Interviewer: The target is FlbT, a flagellar biosynthesis repressor from Hyphomonas. The site spans helices, loops and strands, and the binder is an antibody Fv.

Target sequence: MPLKLSLKPGETFVVNGAVVRNGDRRGVLLLENQARVLREKDILRPTDATTPVRRAYFAVMQMYLLGEIDGPAYTQAAEAITTLLATVQSPAEREAVLEISADVAAADLYRALSRCRKLMALETNGAG

Starting Fv: VH: QVQLQESGPGLVKPSETLSLTCTVSGFSVSRSHWHWVRQAPGKGLEWLGVISVSGNTYYNTPFTSRLTISVDTSKNQFSLKLSSVTAADTAVYYCARDEDYALAHWGQGTLVTVSS VL: EIVLTQSPDFQSVTPKEKVTITCRASQSVLRNLHWYQQKPDQSPKLLIKHASILHSGIPSRFSGSGSGTDFTLTINSLEAEDAATYYCQQTFLTPFTFGQGTKLEIK

Folding the sequences together gives this model.
């Protein structure tokens, strides 16, 4: 099934290791096959991983971009997720972190990243 | 002008802790990311780790259990501690400041020898 | 971790010739690759940042190119003072890593 990517002007993303930059107008891409895709806004640099959920996101992102489902990248992600689980305060957040853990264990890294982003959004809205 | 200067003992005994300090001049230590890099004699550069503005640390994989990087804002310094050293830890140690991850500012380096 | 492989390890070169050094990453680093020069008994010195941006104060005979996995440092008219060891470094994913180095000597 094709993946539809709506692109903002100047937006950069990675497709299977290739760097793609959209021009100065909004665009749409259809990816006809499965690919490792991460948008510019979803790329987190290590020094921007300033909270437990952002650190978990970064660790899972490294697994995804490196194509590593086990080994040192998995260990780092597991440790970051365990730390995150220890810091969340509500039952709903704890369940979300457990779902992230399950997705990482199943190597469903794209979904794990999506779940992390939802928690990151709650962090900024709720921390206010 | 940003200037970096490493200081600490030049000789450390095996199994002890190597401790180095980088003194920062012309820039606040609280406003940048700070790196440690080392170079064994005759060998290439090895990145050890970084401490970010937020205090987050990232260490190279072989050092995660032995390395601590910290900041002392009152002295405008950051430091490195490497525990349980062996002869393999003999190297020149550099502190560095990045500009958008590129290491634009380096100290002069200090040789640390691990020997009984 | 992302491994950077430089080529060649060593090159003996004649002044005024064009010199090319390559750095290949085991995985994409986008443009997060930097080049350093190190002369004997000196600290490394930043030459090129983010694949192609010349650092302030570096002579224009130095240039960098590439993105993704394949990167090149070029010295367009070698001068005697350019005899040094050159390193690439990626800063896309942790741990950050250096290439093994390329030593240039004057013939």
């Amino acid at each position: 099934m094709p993946l539809k990517l709506s692109l903002k002007p100047g937006e950069t993303f990675v497709v299977n290791g290739a760097v793609v930059r959209n021009g100065d107008r909004r665009g749409v891409l259809l990816l006809e096959n499965q690919a490792r895709v991460l948008r510019e806004k979803d790329i987190l640099r290590p020094t921007d991983a300033t909270t437990p959920v952002r650190r978990a996101y970064f660790a899972v992102m490294q697994m995804y971009l490196l194509g590593e489902i086990d080994g040192p990248a998995y260990t780092q992600a597991a440790e970051a997720i365990t730390t995150l689980l220890a810091t969340v305060q509500s039952p709903a957040e704890r369940e979300a972190v457990l779902e992230i853990s399950a997705d990482v264990a199943a190597a469903d890294l794209y979904r794990a990243l999506s779940r992390c982003r939802k928690l990151m959004a709650l962090e900024t809205n709720g921390a206010g | 002008q940003v200037q970096l200067q490493e200081s600490g003992p030049g000789l450390v005994k095996p199994s002890e802790t190597l401790s180095l300090t980088c003194t920062v001049s012309g820039f606040s230590v609280s406003r940048s990311h700070w790196h440690w890099v080392r170079q064994a004699p005759g060998k290439g550069l090895e990145w050890l780790g970084v401490i970010s503005v937020s205090g987050n640390t990232y260490y190279n994989t072989p050092f995660t259990s032995r390395l601590t990087i910290s900041v002392d804002t009152s002295k405008n310094q950051f430091s490195l501690k490497l525990s349980s050293v062996t002869a393999a830890d003999t190297a020149v140690y550099y502190c560095a400041r990045d500009e958008d991850y590129a290491l634009a500012h380096w100290g002069q380096g200090t040789l640390v020898t691990v020997s009984s | 971790e992302i491994v950077l492989t430089q080529s060649p390890d060593f090159q003996s070169v004649t002044p005024k010739e064009k010199v090319t050094i390559t750095c290949r990453a085991s995985q994409s680093v986008l443009r997060n690759l930097h080049w350093y020069q190190q002369k004997p008994d000196q600290s490394p010195k930043l030459l090129i940042k983010h694949a192609s941006i010349l650092h302030s104060g570096i002579p224009s005979r130095f240039s960098g190119s590439g993105s993704g996995t394949d990167f090149t440092l070029t010295i367009n008219s070698l001068e005697a003072e350019d005899a040094a060891t050159y390193y690439c470094q990626q800063t896309f994913l942790t741990p950050f890593t250096f290439g093994q180095g390329t030593k240039l000597e004057i013939k």

Designer: Every structure and outcome here is a computed prediction, not a laboratory measurement. HC and LC mark the binder's heavy and light chains, and numbering runs sequentially along each chain. Each mutant is compared with the baseline, the best design so far.

Interviewer: True or false: HC S54G/LC L93I binds less well than the starting Fv.

Designer: True, it is predicted to bind far less well. HC Ser54 originally touches target Thr50, and LC Leu93 meets target Leu66. The mutant cannot be placed reliably on FlbT, so contacts cannot show which substitution is responsible.

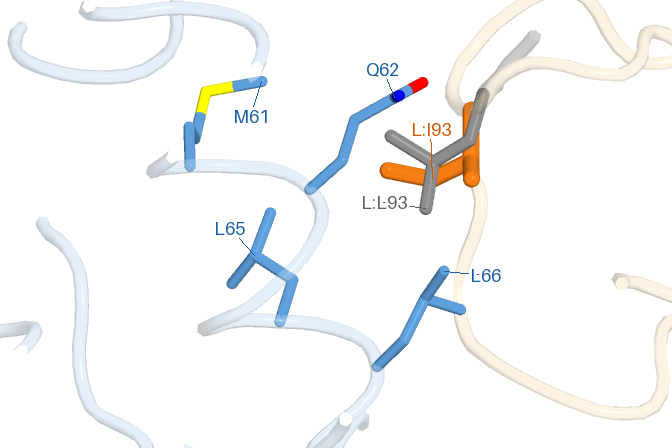
LC L93I, with the old side chain gray, the new one orange, and target Met61, Gln62, Leu65 and Leu66 blue. Here and below, any dashes link polar atoms that lie close in one sampled model; the discussion ignores those that don't recur across predictions.

Interviewer: Estimate whether LC N32D improves, impairs or maintains binding.

Designer: It likely improves it, and becomes the baseline. The asparagine has no stable contact, whereas aspartate forms a salt bridge with target Arg45. Adding a complementary charge at almost the same size plausibly explains the gain. HC Tyr101 also shifts from target Pro46 and Thr47 to a hydrogen bond with target Asp48.

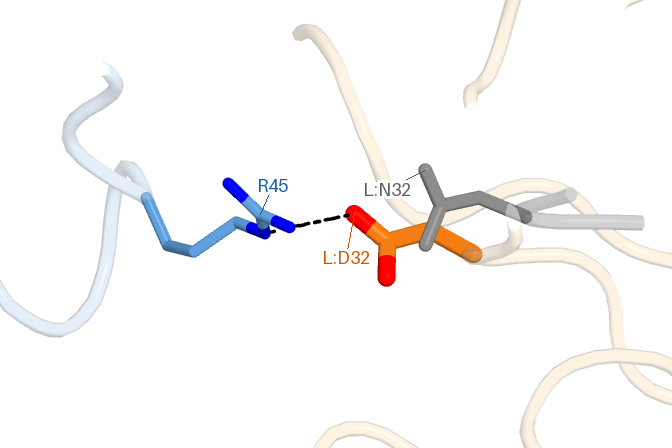
LC N32D beside target Arg45.

Interviewer: Does binding get worse or better with HC D98E/LC F96L?

Designer: Better, most likely, and both substitutions carry forward. HC Asp98 only grazes target Thr47, while glutamate, one carbon longer, reaches it and makes a hydrogen bond. LC Leu96 gives up most of the phenylalanine's contact with target Pro46. Glutamate's reach is an appealing explanation, but neither change is isolated.

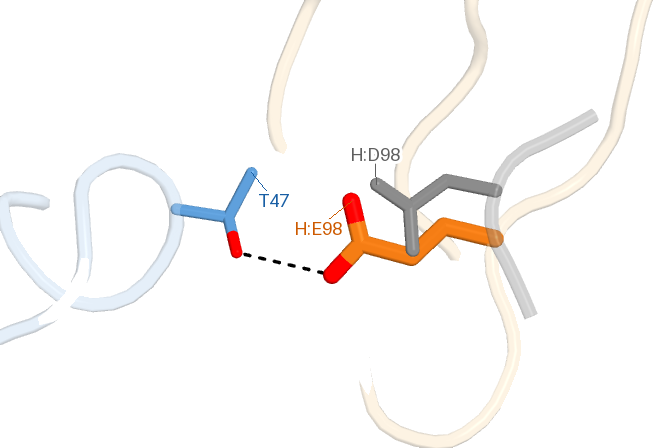
HC D98E beside target Thr47.

Interviewer: What is the expected outcome of LC L30Q/L93Q?

Designer: Binding is likely much impaired relative to the baseline. LC Leu30 rests on target Val14, and LC Leu93 on target Phe58, Gln62 and Leu66. Polar amides may suit these largely hydrophobic patches poorly, though the mutant yields no dependable structure to confirm that.

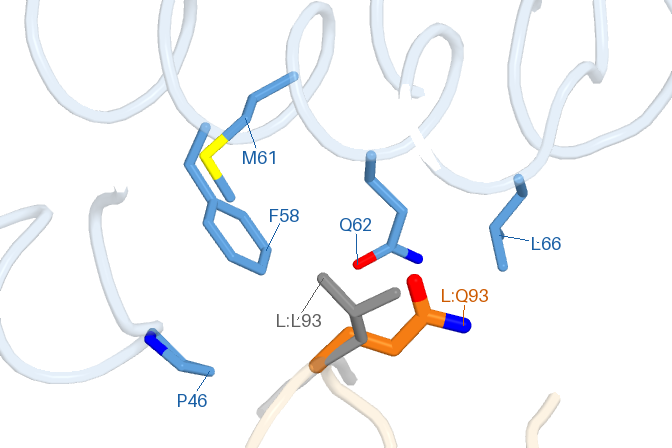
LC L93Q overlaid on the baseline pose, near target Phe58, Gln62 and Leu66.

Interviewer: Does HC E98D/Y101W give the target a stronger partner?

Designer: No, a far weaker one is predicted. The shorter aspartate loses target Thr47. Tryptophan still lies against target Arg45, but lacks tyrosine's hydroxyl and loses the hydrogen bond to target Asp48. Either loss could matter, and HC Ser54 also loses a bond to the target Thr50 backbone.

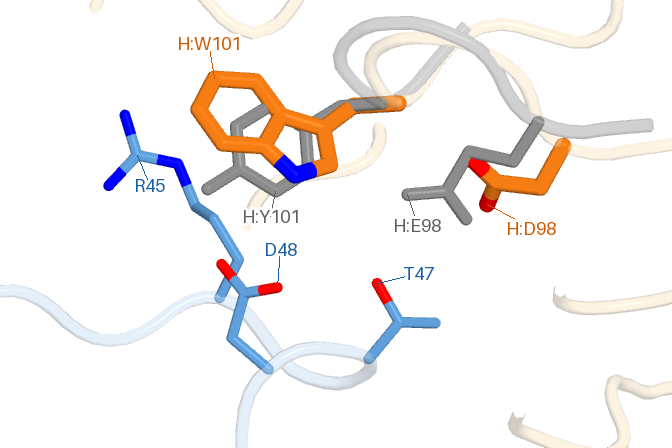
HC E98D/Y101W with target Arg45, Thr47 and Asp48.

Interviewer: True or false: HC S52N/N56F no longer binds as well as the baseline.

Designer: False, it is predicted to bind better, and both substitutions stay. HC Ser52 makes only glancing contacts, while asparagine sits against target Thr47 and hydrogen bonds to the target Ala49 backbone. HC Phe56 surrenders the old asparagine's bonds to target Ala49 and Arg55, but spreads across target Thr50, Thr51, Pro52 and Arg55. The pair may cooperate, one taking over the backbone bond as the other covers more surface.

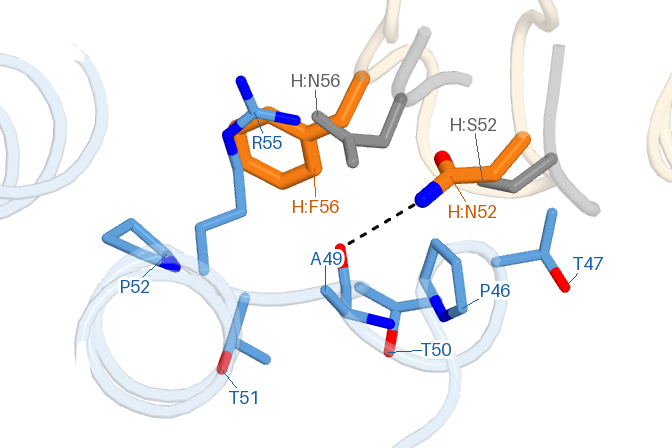
HC S52N/N56F with target Thr47, Ala49, Thr50, Thr51, Pro52 and Arg55.

Interviewer: Does LC T94V improve, impair or maintain binding?

Designer: It likely maintains it, so the baseline keeps threonine. The similarly shaped valine still meets target Pro46 and Phe58, and its backbone still bonds to target Gln62. The hydroxyl's bond to that glutamine appears dispensable.

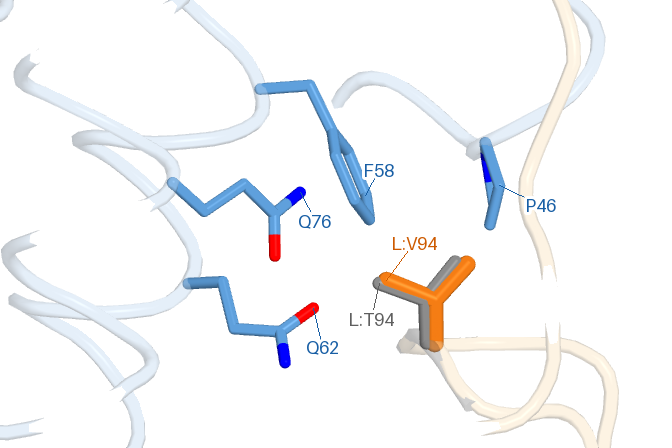
LC T94V with target Pro46, Phe58 and Gln62.

Interviewer: Is binding worse or better with HC N52K/LC F92W?

Designer: Much worse, most likely. In the baseline, HC Asn52 fits against target Thr47 and Ala49, and LC Phe92 against target Ile43 and Leu65. Both replacements are larger and might crowd the interface, but no convincing bound arrangement emerges to show it.

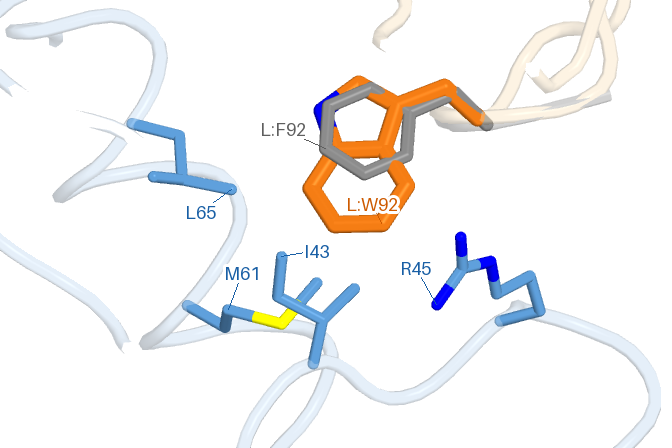
LC F92W overlaid on the baseline pose, near target Ile43, Arg45, Met61 and Leu65.

Interviewer: Report the expected outcome of HC F56Y.

Designer: Likely comparable to the baseline, which retains phenylalanine. Either ring covers target Thr50, Thr51, Pro52 and Arg55, suggesting that the added hydroxyl contributes little.

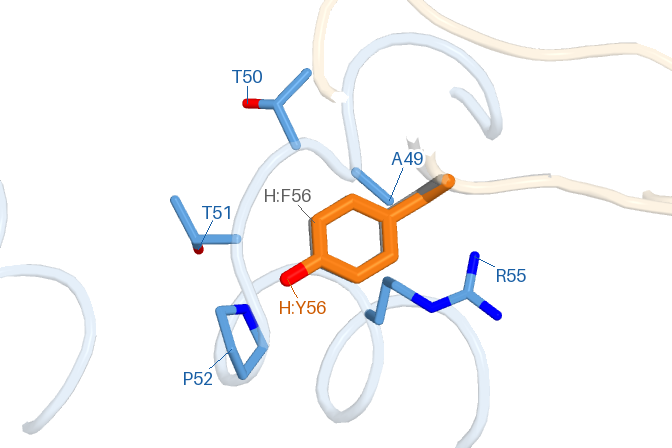
HC F56Y with target Thr50, Thr51, Pro52 and Arg55.

Interviewer: Is HC S54T/LC T94W a stronger partner?

Designer: No, it is modelled as a weaker one. HC Thr54 preserves serine's contacts with target Thr50. LC Trp94 reaches target Thr47 but loses the hydrogen bonding to target Gln62, while HC Asn52 loses target Thr47 and Ala49. The bulky indole may be shifting the fit, though this pair alone cannot establish that.

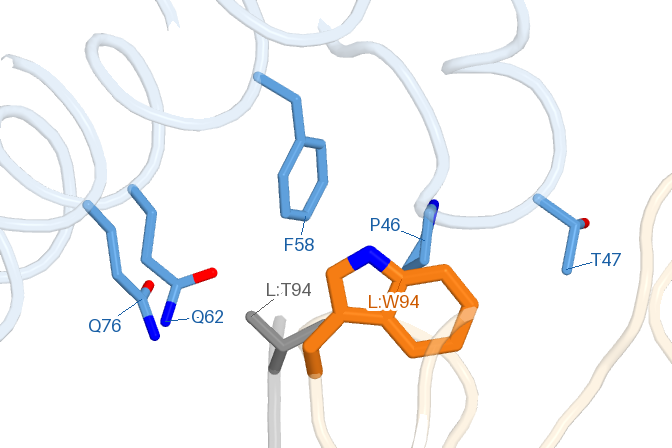
LC T94W with target Pro46, Thr47, Phe58 and Gln62.

Interviewer: True or false: HC Y58Q binds less well than the baseline.

Designer: False, it is predicted to bind about as well, and tyrosine stays. The ring touches target Pro46, Ala49, Arg55 and Phe58. Glutamine keeps only the proline contact but adds a hydrogen bond to its backbone, which may offset the lost packing.

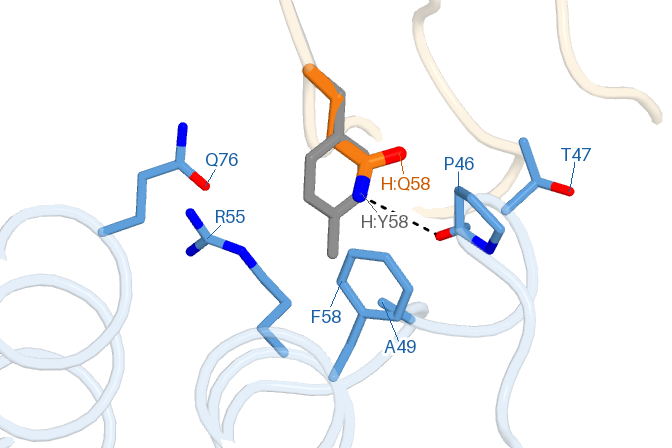
HC Y58Q with target Pro46, Ala49, Arg55 and Phe58.

Interviewer: Estimate the effect of HC S54W/LC L30S on binding.

Designer: It likely impairs it severely. HC Trp54 still touches target Thr50, but without serine's hydrogen bond to that backbone. LC Ser30 scarcely reaches target Val14 and Val19, which leucine covers. The lost bond, the lost hydrophobic packing or both could be responsible.

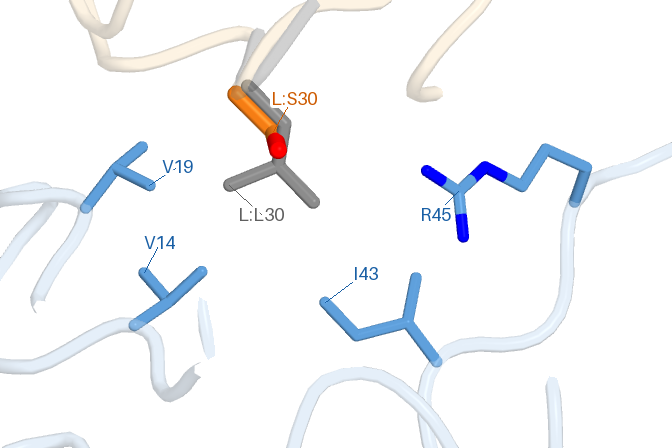
LC L30S with target Val14, Val19, Ile43 and Arg45.

Interviewer: Does binding get worse or better with HC N52A/E98D?

Designer: Worse, most likely. Both shortened side chains now only brush target Thr47. Gone are the asparagine's bond to the target Ala49 backbone, the glutamate's to target Thr47, and that of HC Ser54 to target Thr50. Reach seems important here, although the two effects cannot be separated.

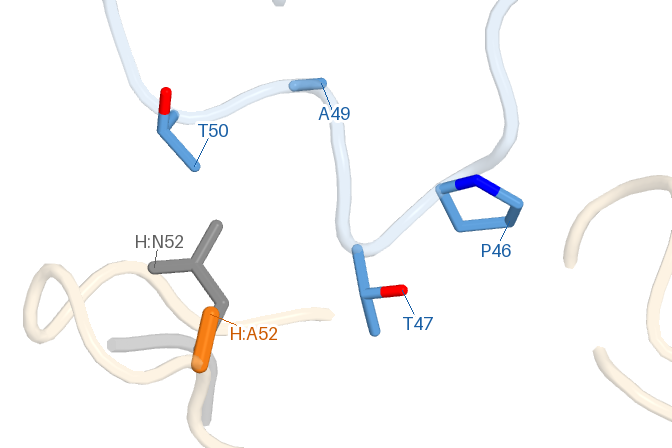
HC N52A with target Thr47, Ala49 and Thr50.

Interviewer: What outcome is expected for LC T94I?

Designer: Binding is likely comparable, and the baseline stands. Isoleucine keeps the packing against target Pro46 and Phe58 and the backbone bond to target Gln62, losing only the side-chain bond. Like threonine and valine, it branches at the beta carbon, a shape that seems to fit here.

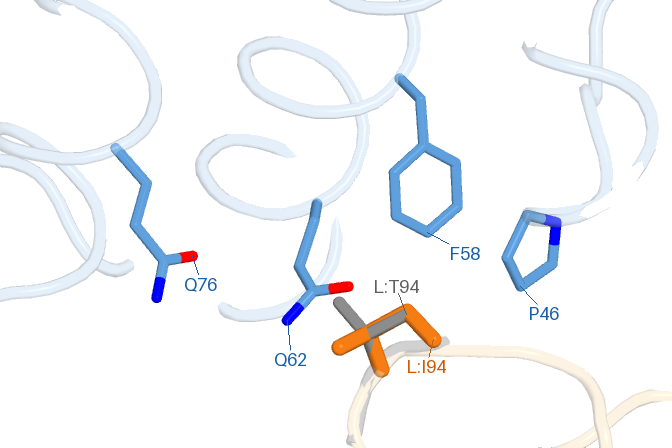
LC T94I with target Pro46, Phe58 and Gln62.

Interviewer: Does HC S54T alone give the target a stronger partner?

Designer: No, an equivalent one is predicted, so serine stays. Threonine also has a hydroxyl and keeps the bond to the target Thr50 backbone. That points to LC T94W as the likelier liability in the earlier pairing.

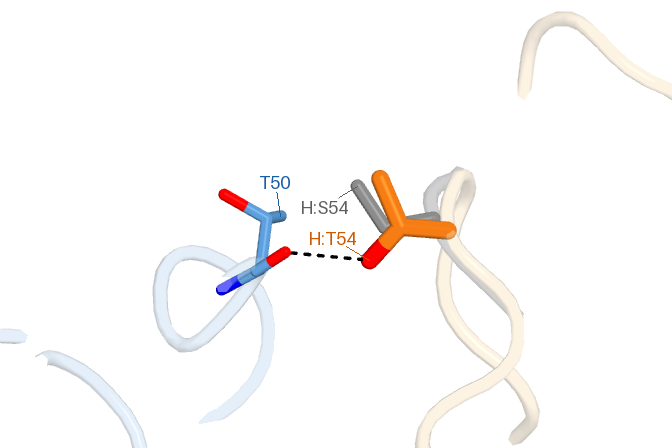
HC S54T beside target Thr50.

Interviewer: True or false: LC F92W/T94Y no longer binds as well as the baseline.

Designer: True, predicted binding is far weaker, with no trustworthy placement on the target. In the baseline, LC Phe92 lies against target Ile43 and Leu65, and LC Thr94 against target Pro46, Phe58 and Gln62. Excess bulk would fit the earlier results, but remains an inference.

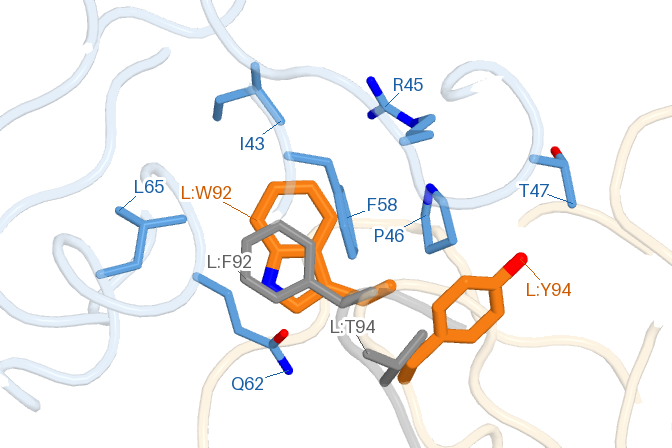
LC F92W/T94Y with target Ile43, Pro46, Phe58, Gln62 and Leu65.

Interviewer: Which design comes out best overall?

Designer: The one carrying HC S52N/N56F/D98E and LC N32D/F96L. It is predicted to bind far better than the start, with a confidently modelled interface.

Its sequence: VH: QVQLQESGPGLVKPSETLSLTCTVSGFSVSRSHWHWVRQAPGKGLEWLGVINVSGFTYYNTPFTSRLTISVDTSKNQFSLKLSSVTAADTAVYYCAREEDYALAHWGQGTLVTVSS VL: EIVLTQSPDFQSVTPKEKVTITCRASQSVLRDLHWYQQKPDQSPKLLIKHASILHSGIPSRFSGSGSGTDFTLTINSLEAEDAATYYCQQTFLTPLTFGQGTKLEIK

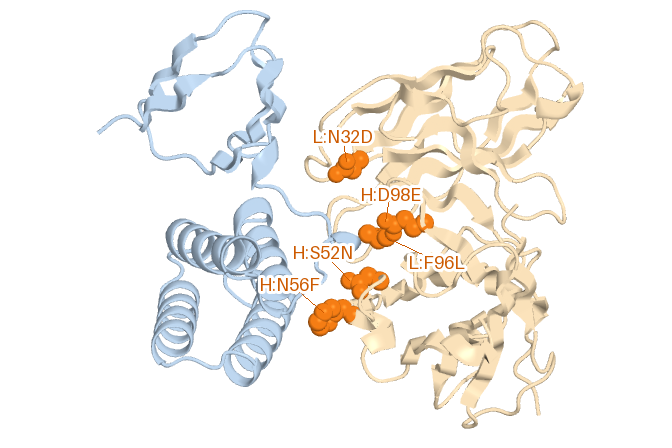
The whole final complex, with the target pale blue, the binder pale orange and side chains that differ from the start as orange spheres.

Interviewer: What does this target want from a binder?

Designer: The predictions favor well-placed polar partners from target Arg45 to Thr50. The clearest case is an acid at LC 32 for target Arg45. Paired substitutions also support HC Glu98 for target Thr47, HC Tyr101 for target Asp48, HC Asn52 for the target Ala49 backbone, and a small hydroxyl side chain at HC 54 for the target Thr50 backbone.

Around these, they favor hydrophobic cover: phenylalanine or tyrosine at HC 56 over target Pro52 and its neighbors, LC Leu30 on target Val14 and Val19, LC Phe92 on target Ile43 and Leu65, and LC Leu93 on target Phe58 and Leu66. LC 94 accepts threonine, valine or isoleucine, and HC 58 tyrosine or glutamine.

They disfavor shortening HC 52 and 98, making LC 30 and 93 polar, lysine at HC 52, and oversized rings at LC 92, LC 94, HC 54 or HC 101. Even the modest-looking HC S54G/LC L93I fares very poorly. All these warnings come from double mutants, so they apply most firmly to the combinations.